Side-chain changes in a minibinder for an AtuA-like protein

The target is an AtuA-like ferredoxin-fold domain-containing protein from Actinomycetes.

Target sequence: MTVVTRRLWDIAHARAGDKGDSSILLLRTYPGEDFGTLVAVLTVARVAEHFQVPADAVSITPVPRLSALTLVVRGGLAGGVTRSPRVDPHGKTLSGHLLDLRVPWPVSDRHPDVEAS

Starting binder sequence: GKVDIEELIEVLEEIAEEFAEKLAKKSPKGFSDSGIKIIAAILILLMMIDILYDYAEENGGLPYISEEEYEFYIELVDEMIEDLQ

Folding the sequences together gives this model.
Amino acid sequence: MTVVTRRLWDIAHARAGDKGDSSILLLRTYPGEDFGTLVAVLTVARVAEHFQVPADAVSITPVPRLSALTLVVRGGLAGGVTRSPRVDPHGKTLSGHLLDLRVPWPVSDRHPDVEAS
Amino acid sequence: GKVDIEELIEVLEEIAEEFAEKLAKKSPKGFSDSGIKIIAAILILLMMIDILYDYAEENGGLPYISEEEYEFYIELVDEMIEDLQ
């Protein structure tokens, strides 16, 4: 099995909202991307490291019928979002930090050599 | 059968507005499950709207979906409303 590094930006799209100091994000795989693989590789530990928060500040809940994940990240707002409850009408801008996250991604055995992680 | 995609989008938007109103009334402190669940539900509804717009763009801007696709979205919404009860 070959593993390459992929950015979430290339795998999925996202929307975000916040309440207090928490970010709530919904991340959905594009058609043709394997949702099961996303679930396996996007771990609490990776999200917590990416947002620079403790692991117990992150929860991830699947929405399988939409091929999507709900993420809640306490204390992960680096700035720019309000602390009042709201939903970001521009989704892509507030969720862009999440989409920069890189994950290992298995590819089929018959592919040419690619970067492994 | 086909369903006007704009009618489905309007239904989803109306439900999202109802959830936003419920969220405003429940401005208790933030990590309580109720406010987070309502925000998650709003995000799911907006994602459904995104999917429908992407479908329309991919199909040359055609505004119709099948009854089966409509029922899929309505079943998801019903399940989500039940989970918020």

All structures and binding outcomes described here are computed predictions rather than measurements.

1. The first variant makes G30E and I51W in the starting binder. Gly30, in a loop, grazes target Lys19, while Ile51 in helix 2 rests against target Arg28. The variant is predicted to bind the target far worse, and the starting sequence remains the working design. No reliable binding pose emerges. Tryptophan may be too bulky beside Arg28, or glutamate may disturb the loop.

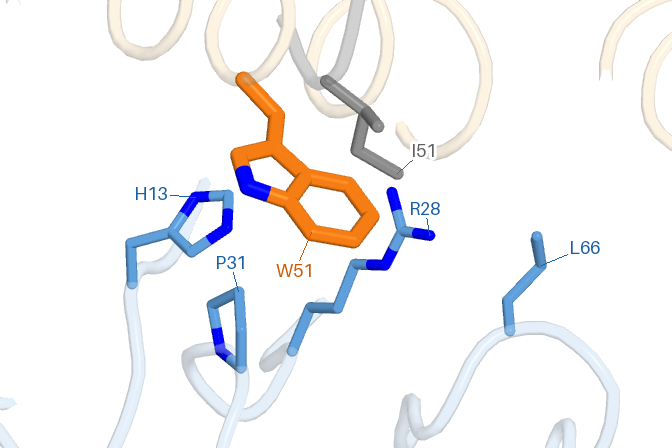
The I51W change near target His13, Arg28, Pro31 and Leu66, with the old side chain in gray, the new in orange and target residues in blue. The close-ups each come from a single predicted structure, whose polar contacts are dashed; the text follows the consensus of the predictions, so the two can differ.

2. L43V and I44K alter neighbours in helix 2. Leu43 lies across target Arg15, Ala16, Ile24, Leu25 and Leu26, and Ile44 meets target Leu26 and Val63. In the prediction, the changes seem to hurt badly. The complex has no dependable pose, plausibly because valine underfills a hydrophobic site while lysine brings a charge into it.

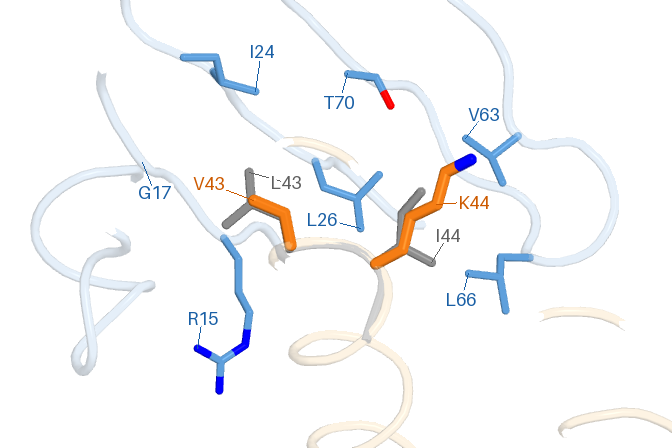
L43V and I44K, laid onto the earlier design's pose, with target Arg15, Ile24, Leu26 and Val63.

3. A40Y and L46I also fall in helix 2, where Ala40 brushes target Ile24 and Thr70 and Leu46 leans on target Arg15. The computed result is a large setback, with the binder's placement left uncertain. Tyrosine may not fit in the space of an alanine, and isoleucine, which branches close to the backbone, may suit position 46 poorly.

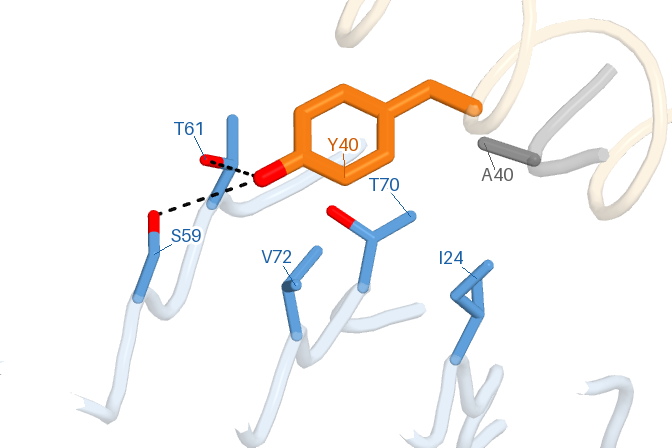
A40Y with target Ile24, Thr70 and Val72.

4. K29N changes a loop lysine with no steady target contact, and E75L replaces a helix 3 glutamate that forms a salt bridge with target Arg65. If both are made, the binder is expected to bind worse. No trustworthy pose is found. Leucine cannot balance the arginine's charge, which makes E75L the more likely cause.

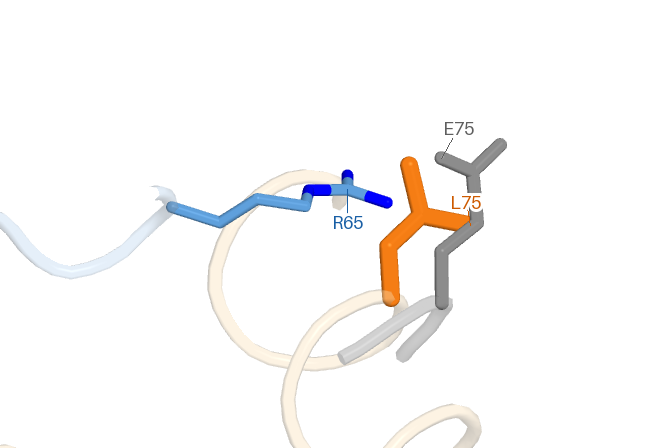
E75L with target Arg65.

5. G30S returns to the loop glycine near target Lys19, and I39M replaces a helix 2 isoleucine that contacts target Lys19 and Ile24. Going by the prediction, this variant will show stronger binding, and it becomes the working design. Ser30 still only grazes Lys19. Met39 keeps Ile24 and trades Lys19 for target Gly17, while binder Ile44 loses target Val63. Flexible methionine may settle better against the strand at Gly17, although the serine could also contribute.

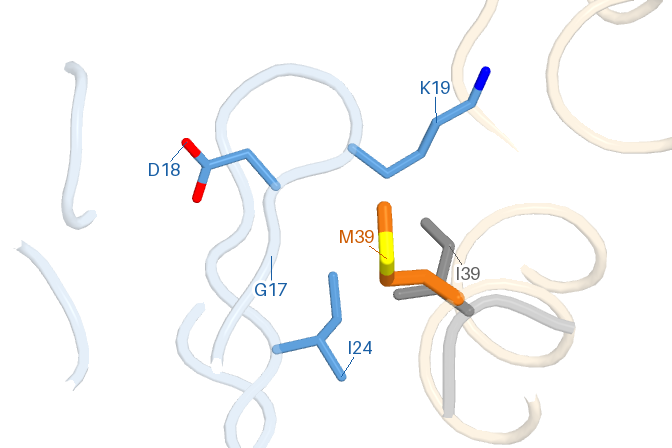
I39M with target Gly17, Asp18, Lys19 and Ile24.

6. I36V, L46I and Y73M come together. Binder Ile36 sits on target Val72, Leu46 on target Arg15, and Tyr73 in helix 3 lightly touches target Leu66. The prediction is a much poorer binder than the working design, without a credible pose. Shortening Ile36 may loosen its hydrophobic contact, but L46I, shared with variant 3, is also suspect.

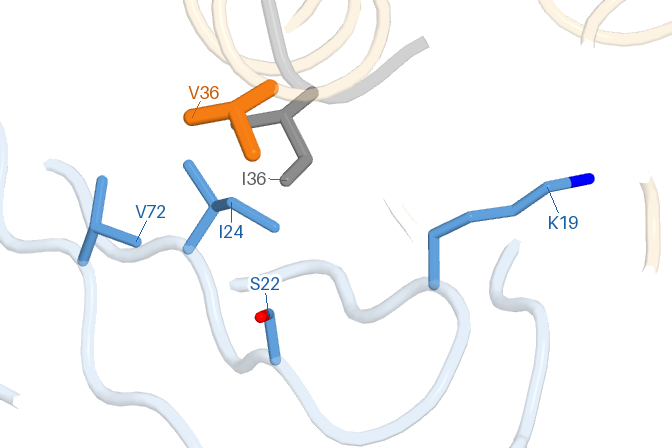
I36V with target Lys19, Ser22, Ile24 and Val72.

7. D33W replaces a helix 2 aspartate salt-bridged to target Arg74, and L43H replaces the leucine spanning target Arg15, Ala16 and Ile24 through Leu26. This variant is modelled as binding far worse, and its position on the target is unresolved. Losing the charge pair could be responsible, as could placing a polar ring on a largely nonpolar surface.

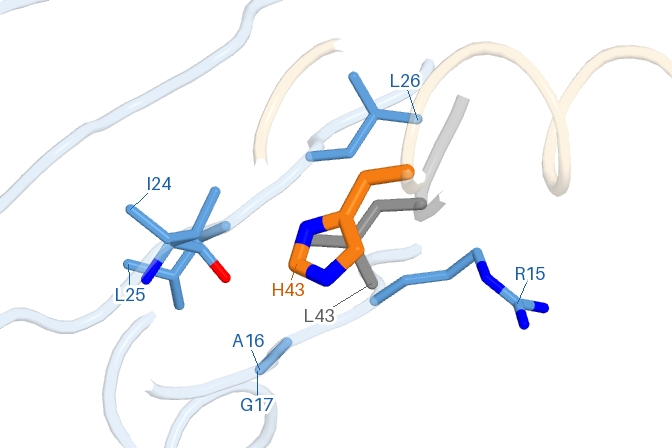
L43H with target Arg15, Ala16, Ile24, Leu25 and Leu26.

8. M48L, F72M and E79L all face the target's helical residues. Binder Met48 contacts Leu66, Phe72 covers Arg65 and Leu66, and Glu79 pairs with Arg65. The changes appear to do considerable harm to predicted binding, and no firm pose results. Removing both an aromatic face and a negative charge from around Arg65 may explain this, though the individual effects are unknown.

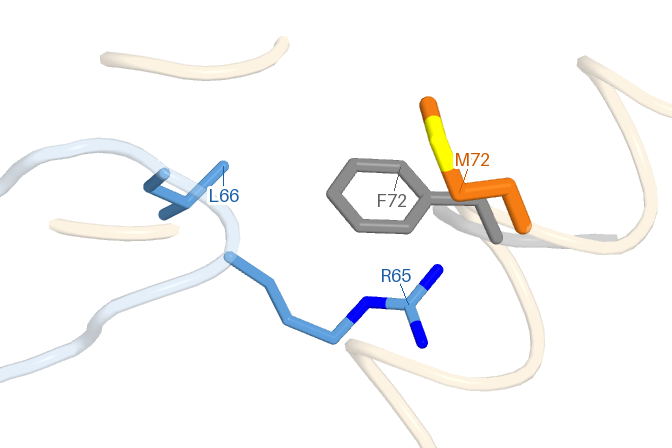
F72M with target Arg65 and Leu66.

9. K29N, at the loop position without a steady contact, is now paired with L76I in helix 3, where the working design's leucine touches target Leu66. The computed outcome is an improvement, and both changes are carried forward. Ile76 contacts target Arg65 as well as Leu66, perhaps because its branching fits the pair better. Asn29 makes no lasting contact, and its acceptance here adds to the suspicion of E75L in variant 4.

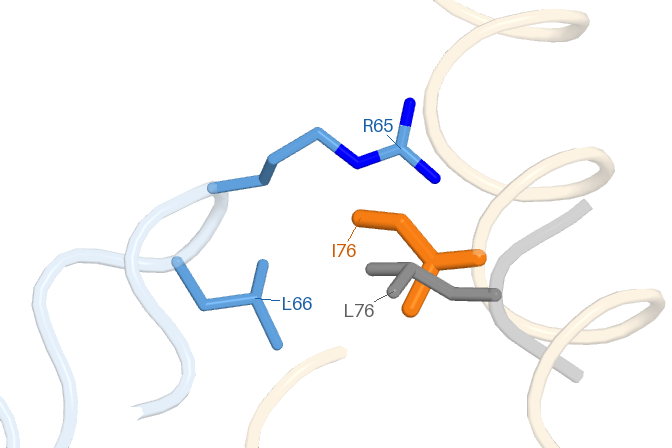
L76I with target Arg65 and Leu66.

10. The next changes are F31Y, M47I and I51D. The binder's loop residue Phe31 lies on target Lys19, Ser22 and Ile24; Met47 reaches target His13, Ala14, Leu26 and Arg28; and Ile51 also meets Arg28. With these made, the binder is expected to bind far worse. Tyr31 shifts to target Gly20 and Asp21, Ile47 exchanges His13 and Ala14 for target Arg15, and Asp51 forms a salt bridge with Arg28. The new charge pair apparently cannot make up for the disturbed packing.

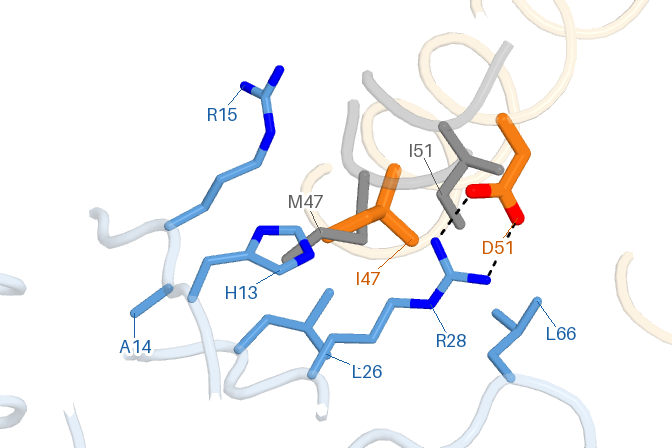
M47I and I51D with target His13, Ala14, Arg15, Leu26 and Arg28.

11. N29Q lengthens a loop residue with no steady target contact, and L43Q replaces the leucine lying across target Arg15, Ala16 and Ile24 through Leu26. The variant is predicted to show much weaker binding than the working design. Gln43 retains only Ile24, binder Phe31 loses target Ser22 and Ile24, and binder Met39 loses target Gly17. Since Gln29 still makes no stable contact, the likelier cause is a polar amide at position 43 unsettling the surrounding interface.

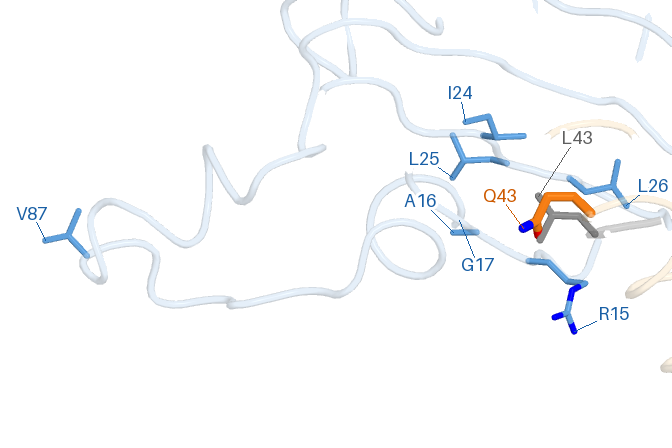
L43Q with target Arg15, Ala16, Ile24, Leu25 and Leu26.

12. D50S replaces the helix 2 aspartate paired with target Arg15, and F72W enlarges the ring lying on target Arg65 and Leu66. By prediction, this is likely a far poorer binder, and no convincing pose is obtained. Serine cannot supply the salt bridge, and tryptophan may crowd the target helix; either could suffice.

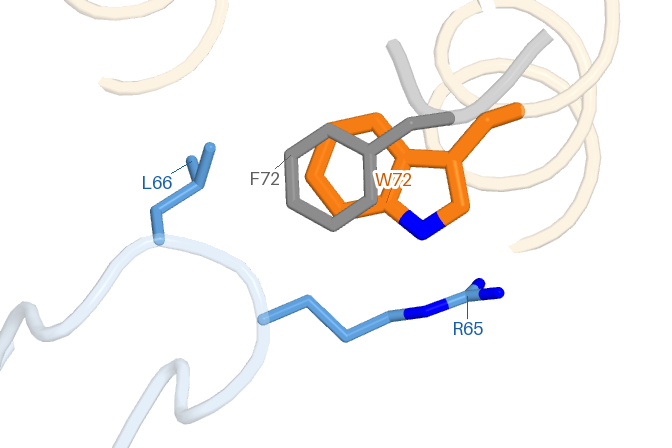
F72W with target Arg65 and Leu66.

13. L43V shortens the leucine on target Arg15, Ala16 and Ile24 through Leu26, while I76R replaces the isoleucine on target Arg65 and Leu66. The variant binds far worse in the prediction and has no well-defined pose. Arg76 would probably repel target Arg65, and valine may again leave a gap. Smaller and more polar residues at position 43 have both fared badly, though always alongside another change.

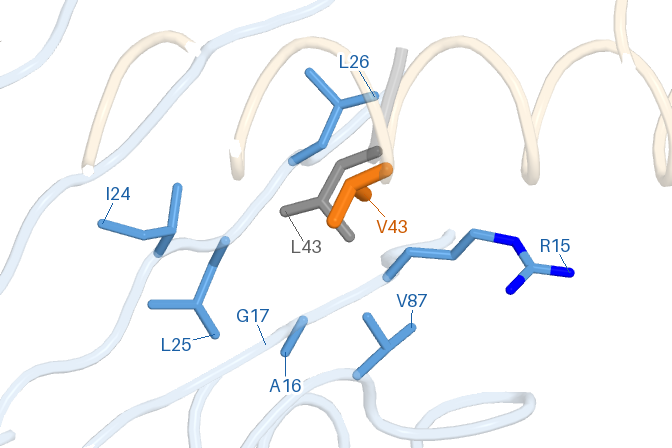
L43V, laid onto the earlier design's pose, with target Arg15, Ala16, Ile24, Leu25 and Leu26.

14. F31D, G35D and Y53E each introduce an acid. Binder Phe31 rests on target Lys19, Ser22 and Ile24, whereas Gly35 and Tyr53 in helix 2 have no steady target contact. The changes seem to help predicted binding, and the working design takes all three. Asp31 packs against and hydrogen-bonds to Ser22, and forms a salt bridge and a backbone hydrogen bond with target Arg74. Asp35 lies against Lys19 in a salt bridge, while Glu53 remains unengaged. Binder Ser30 gains a backbone hydrogen bond to Lys19, and the bridge from binder Asp33 to Arg74 returns. Charge complementarity with these basic residues is the probable reason, although no single change can be credited.

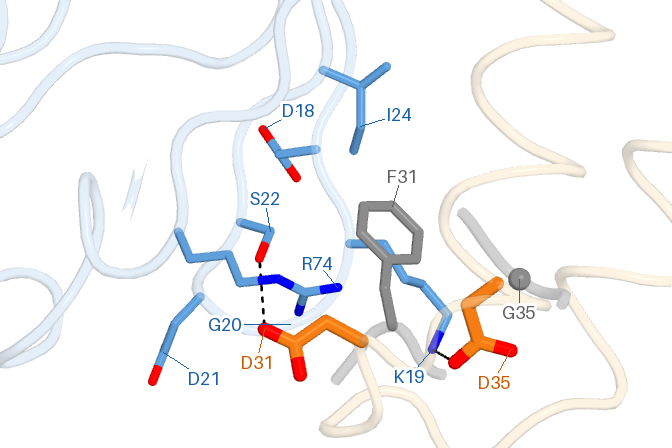
F31D and G35D with target Lys19, Ser22, Ile24 and Arg74.

15. L23N replaces a helix 1 leucine that touches target Lys19, and M47A truncates the methionine reaching target His13, Ala14, Leu26 and Arg28. The modelled outcome is a setback. Asn23 has no steady contact and Ala47 keeps only Leu26. Binder Ile44 gains target Thr70, but Ser30 loses its backbone bond to Lys19, and Asp31 loses its packing on target Ser22 and its backbone bond to target Arg74. Reduced nonpolar contact at both changed sites may be responsible.

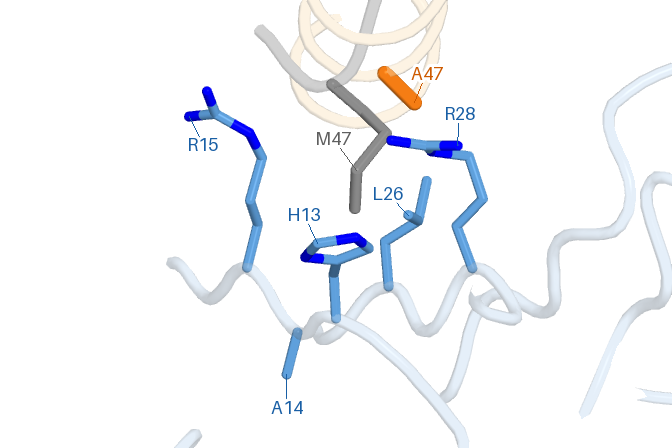
M47A with target His13, Ala14, Leu26 and Arg28.

16. L23N, at the leucine touching target Lys19, is combined with A40Q, at the alanine skimming target Ile24 and Thr70. If these are made, the binder is predicted to bind worse. Gln40 adds only a faint contact with target Val72. Asn23 hydrogen-bonds to Lys19, binder Asp31 moves from packing on target Ser22 to Lys19, and binder Pro28 gains a backbone bond with target Gly20. However, binder Ser30 loses its bond to Lys19 and Asp35 its salt bridge, so the asparagine may displace better interactions than it provides.

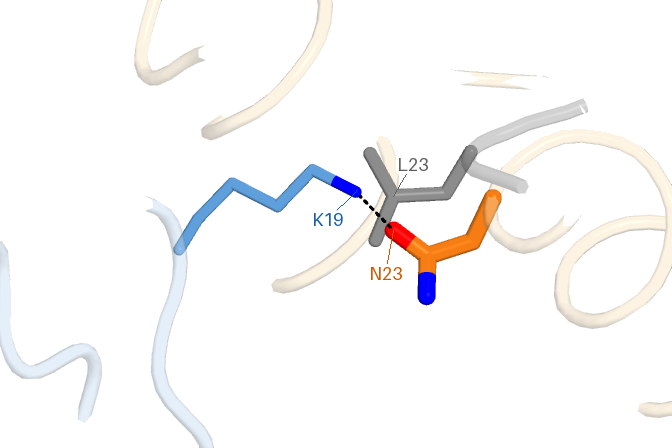
L23N with target Lys19.

17. I5V, L46Q and E71N affect one helix each. Of the original residues, only Leu46 steadily contacts the target, at Arg15. The variant is expected to bind on par with the working design, which is retained. Gln46 keeps the packing and adds a hydrogen bond to Arg15, while Val5 and Asn71 stay out of contact. Given the isoleucine variants, shape may matter more than hydrophobicity at position 46.

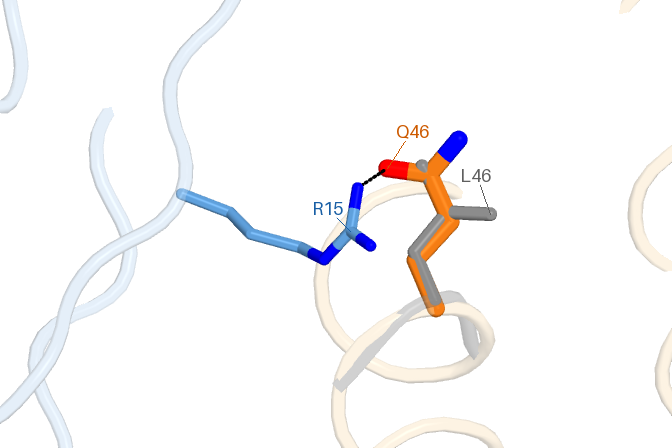
L46Q with target Arg15.

18. L23N and M47A are joined by L84V. Binder Leu23 touches target Lys19, Met47 spans target His13, Ala14, Leu26 and Arg28, and Leu84 in helix 3 has no steady contact. The prediction indicates a poorer binder than the working design. Ala47 again keeps only Leu26, and Val84 makes no lasting contact. Asn23 packs against and hydrogen-bonds to Lys19, and binder Pro28, Asp31 and Ile44 gain target Gly20, Lys19 and Thr70, respectively. Yet Ser30 loses its bond to Lys19 and Asp35 its salt bridge. L23N, common to variants 15, 16 and 18, is a plausible cause, though M47A may contribute.

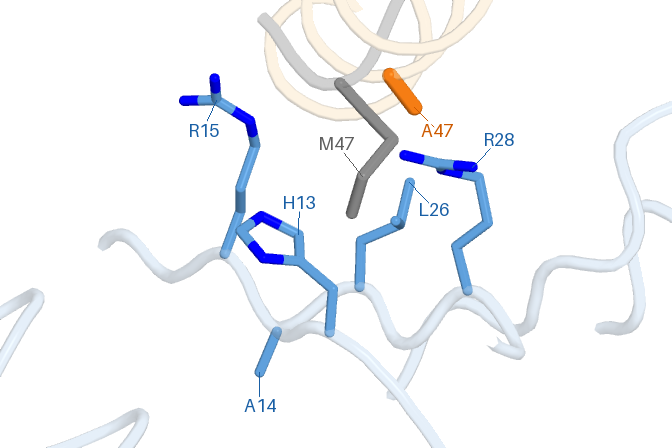
M47A beside target His13, Ala14, Arg15, Leu26 and Arg28.

19. P28W replaces a loop proline that brushes target Lys19 and Gly20, and D35Q neutralises the aspartate salt-bridged to Lys19. The variant is computed to bind the target worse and is not kept. Trp28 finds no steady contact, and Gln35 touches Lys19 without a salt bridge. Binder Ser27 and Ser30 lose their backbone bonds to Lys19, and Asp31 loses its hydrogen bond to target Ser22. The charge and the proline's rigidity may both help organise this region.

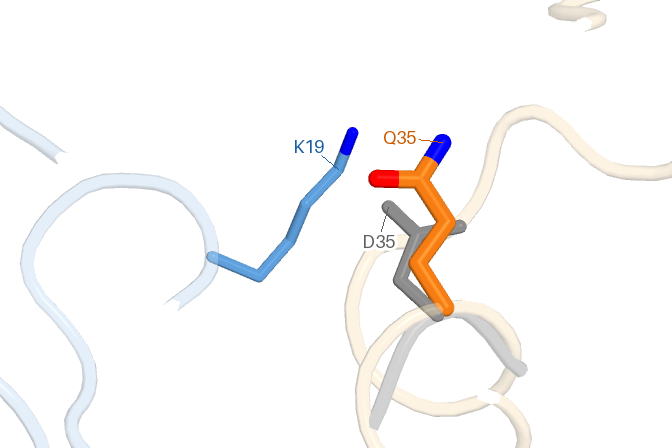
D35Q with target Lys19.

The best design overall is variant 14, which carries K29N, G30S, F31D, G35D, I39M, Y53E and L76I and is predicted to bind far better than the starting sequence, with a confidently modelled interface.

Final binder sequence: GKVDIEELIEVLEEIAEEFAEKLAKKSPNSDSDSDIKIMAAILILLMMIDILEDYAEENGGLPYISEEEYEFYIEIVDEMIEDLQ

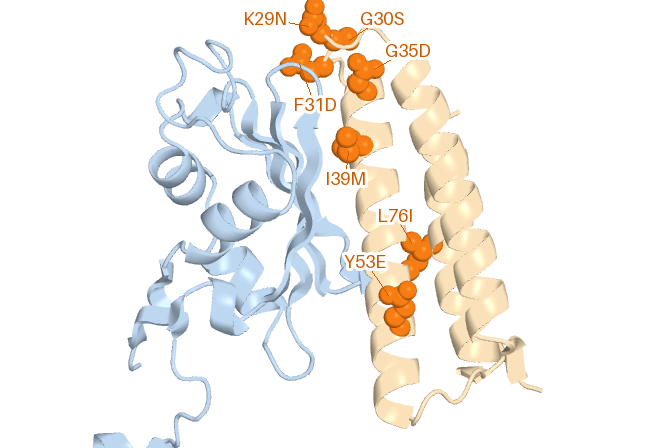
The whole final complex, with the target in pale blue, the binder in pale orange and side chains that differ from the start as orange spheres.

The predictions favor a binder with a hydrophobic centre bordered by acids, although these preferences are inferred from changes made in combination. On the target strands, binder helix 2 supplies Leu43 across Arg15, Ala16 and Ile24 through Leu26, and the long Met47 reaching His13, Ala14, Leu26 and Arg28. Ile36, Met39, Ile44 and Ile51 extend this nonpolar face, Ala40 stays small, and position 46 accepts leucine or glutamine. Binder Met48, Phe72 and Ile76 cover the target's helical patch at Arg65 and Leu66.

Around this centre, the favored design pairs binder Asp31 and Asp33 with target Arg74, Asp50 with target Arg15, Glu75 and Glu79 with target Arg65, and Asp35 with target Lys19, which is also held by binder Leu23, Ser27 and Ser30. The predictions argue against neutralising these acids, shrinking Leu43 or Met47, making position 43 polar, or placing positive charge at 44 or 76. They also disfavor bulky rings at 40 and 51, isoleucine at 46, and new polar contacts that come at the cost of existing packing or salt bridges.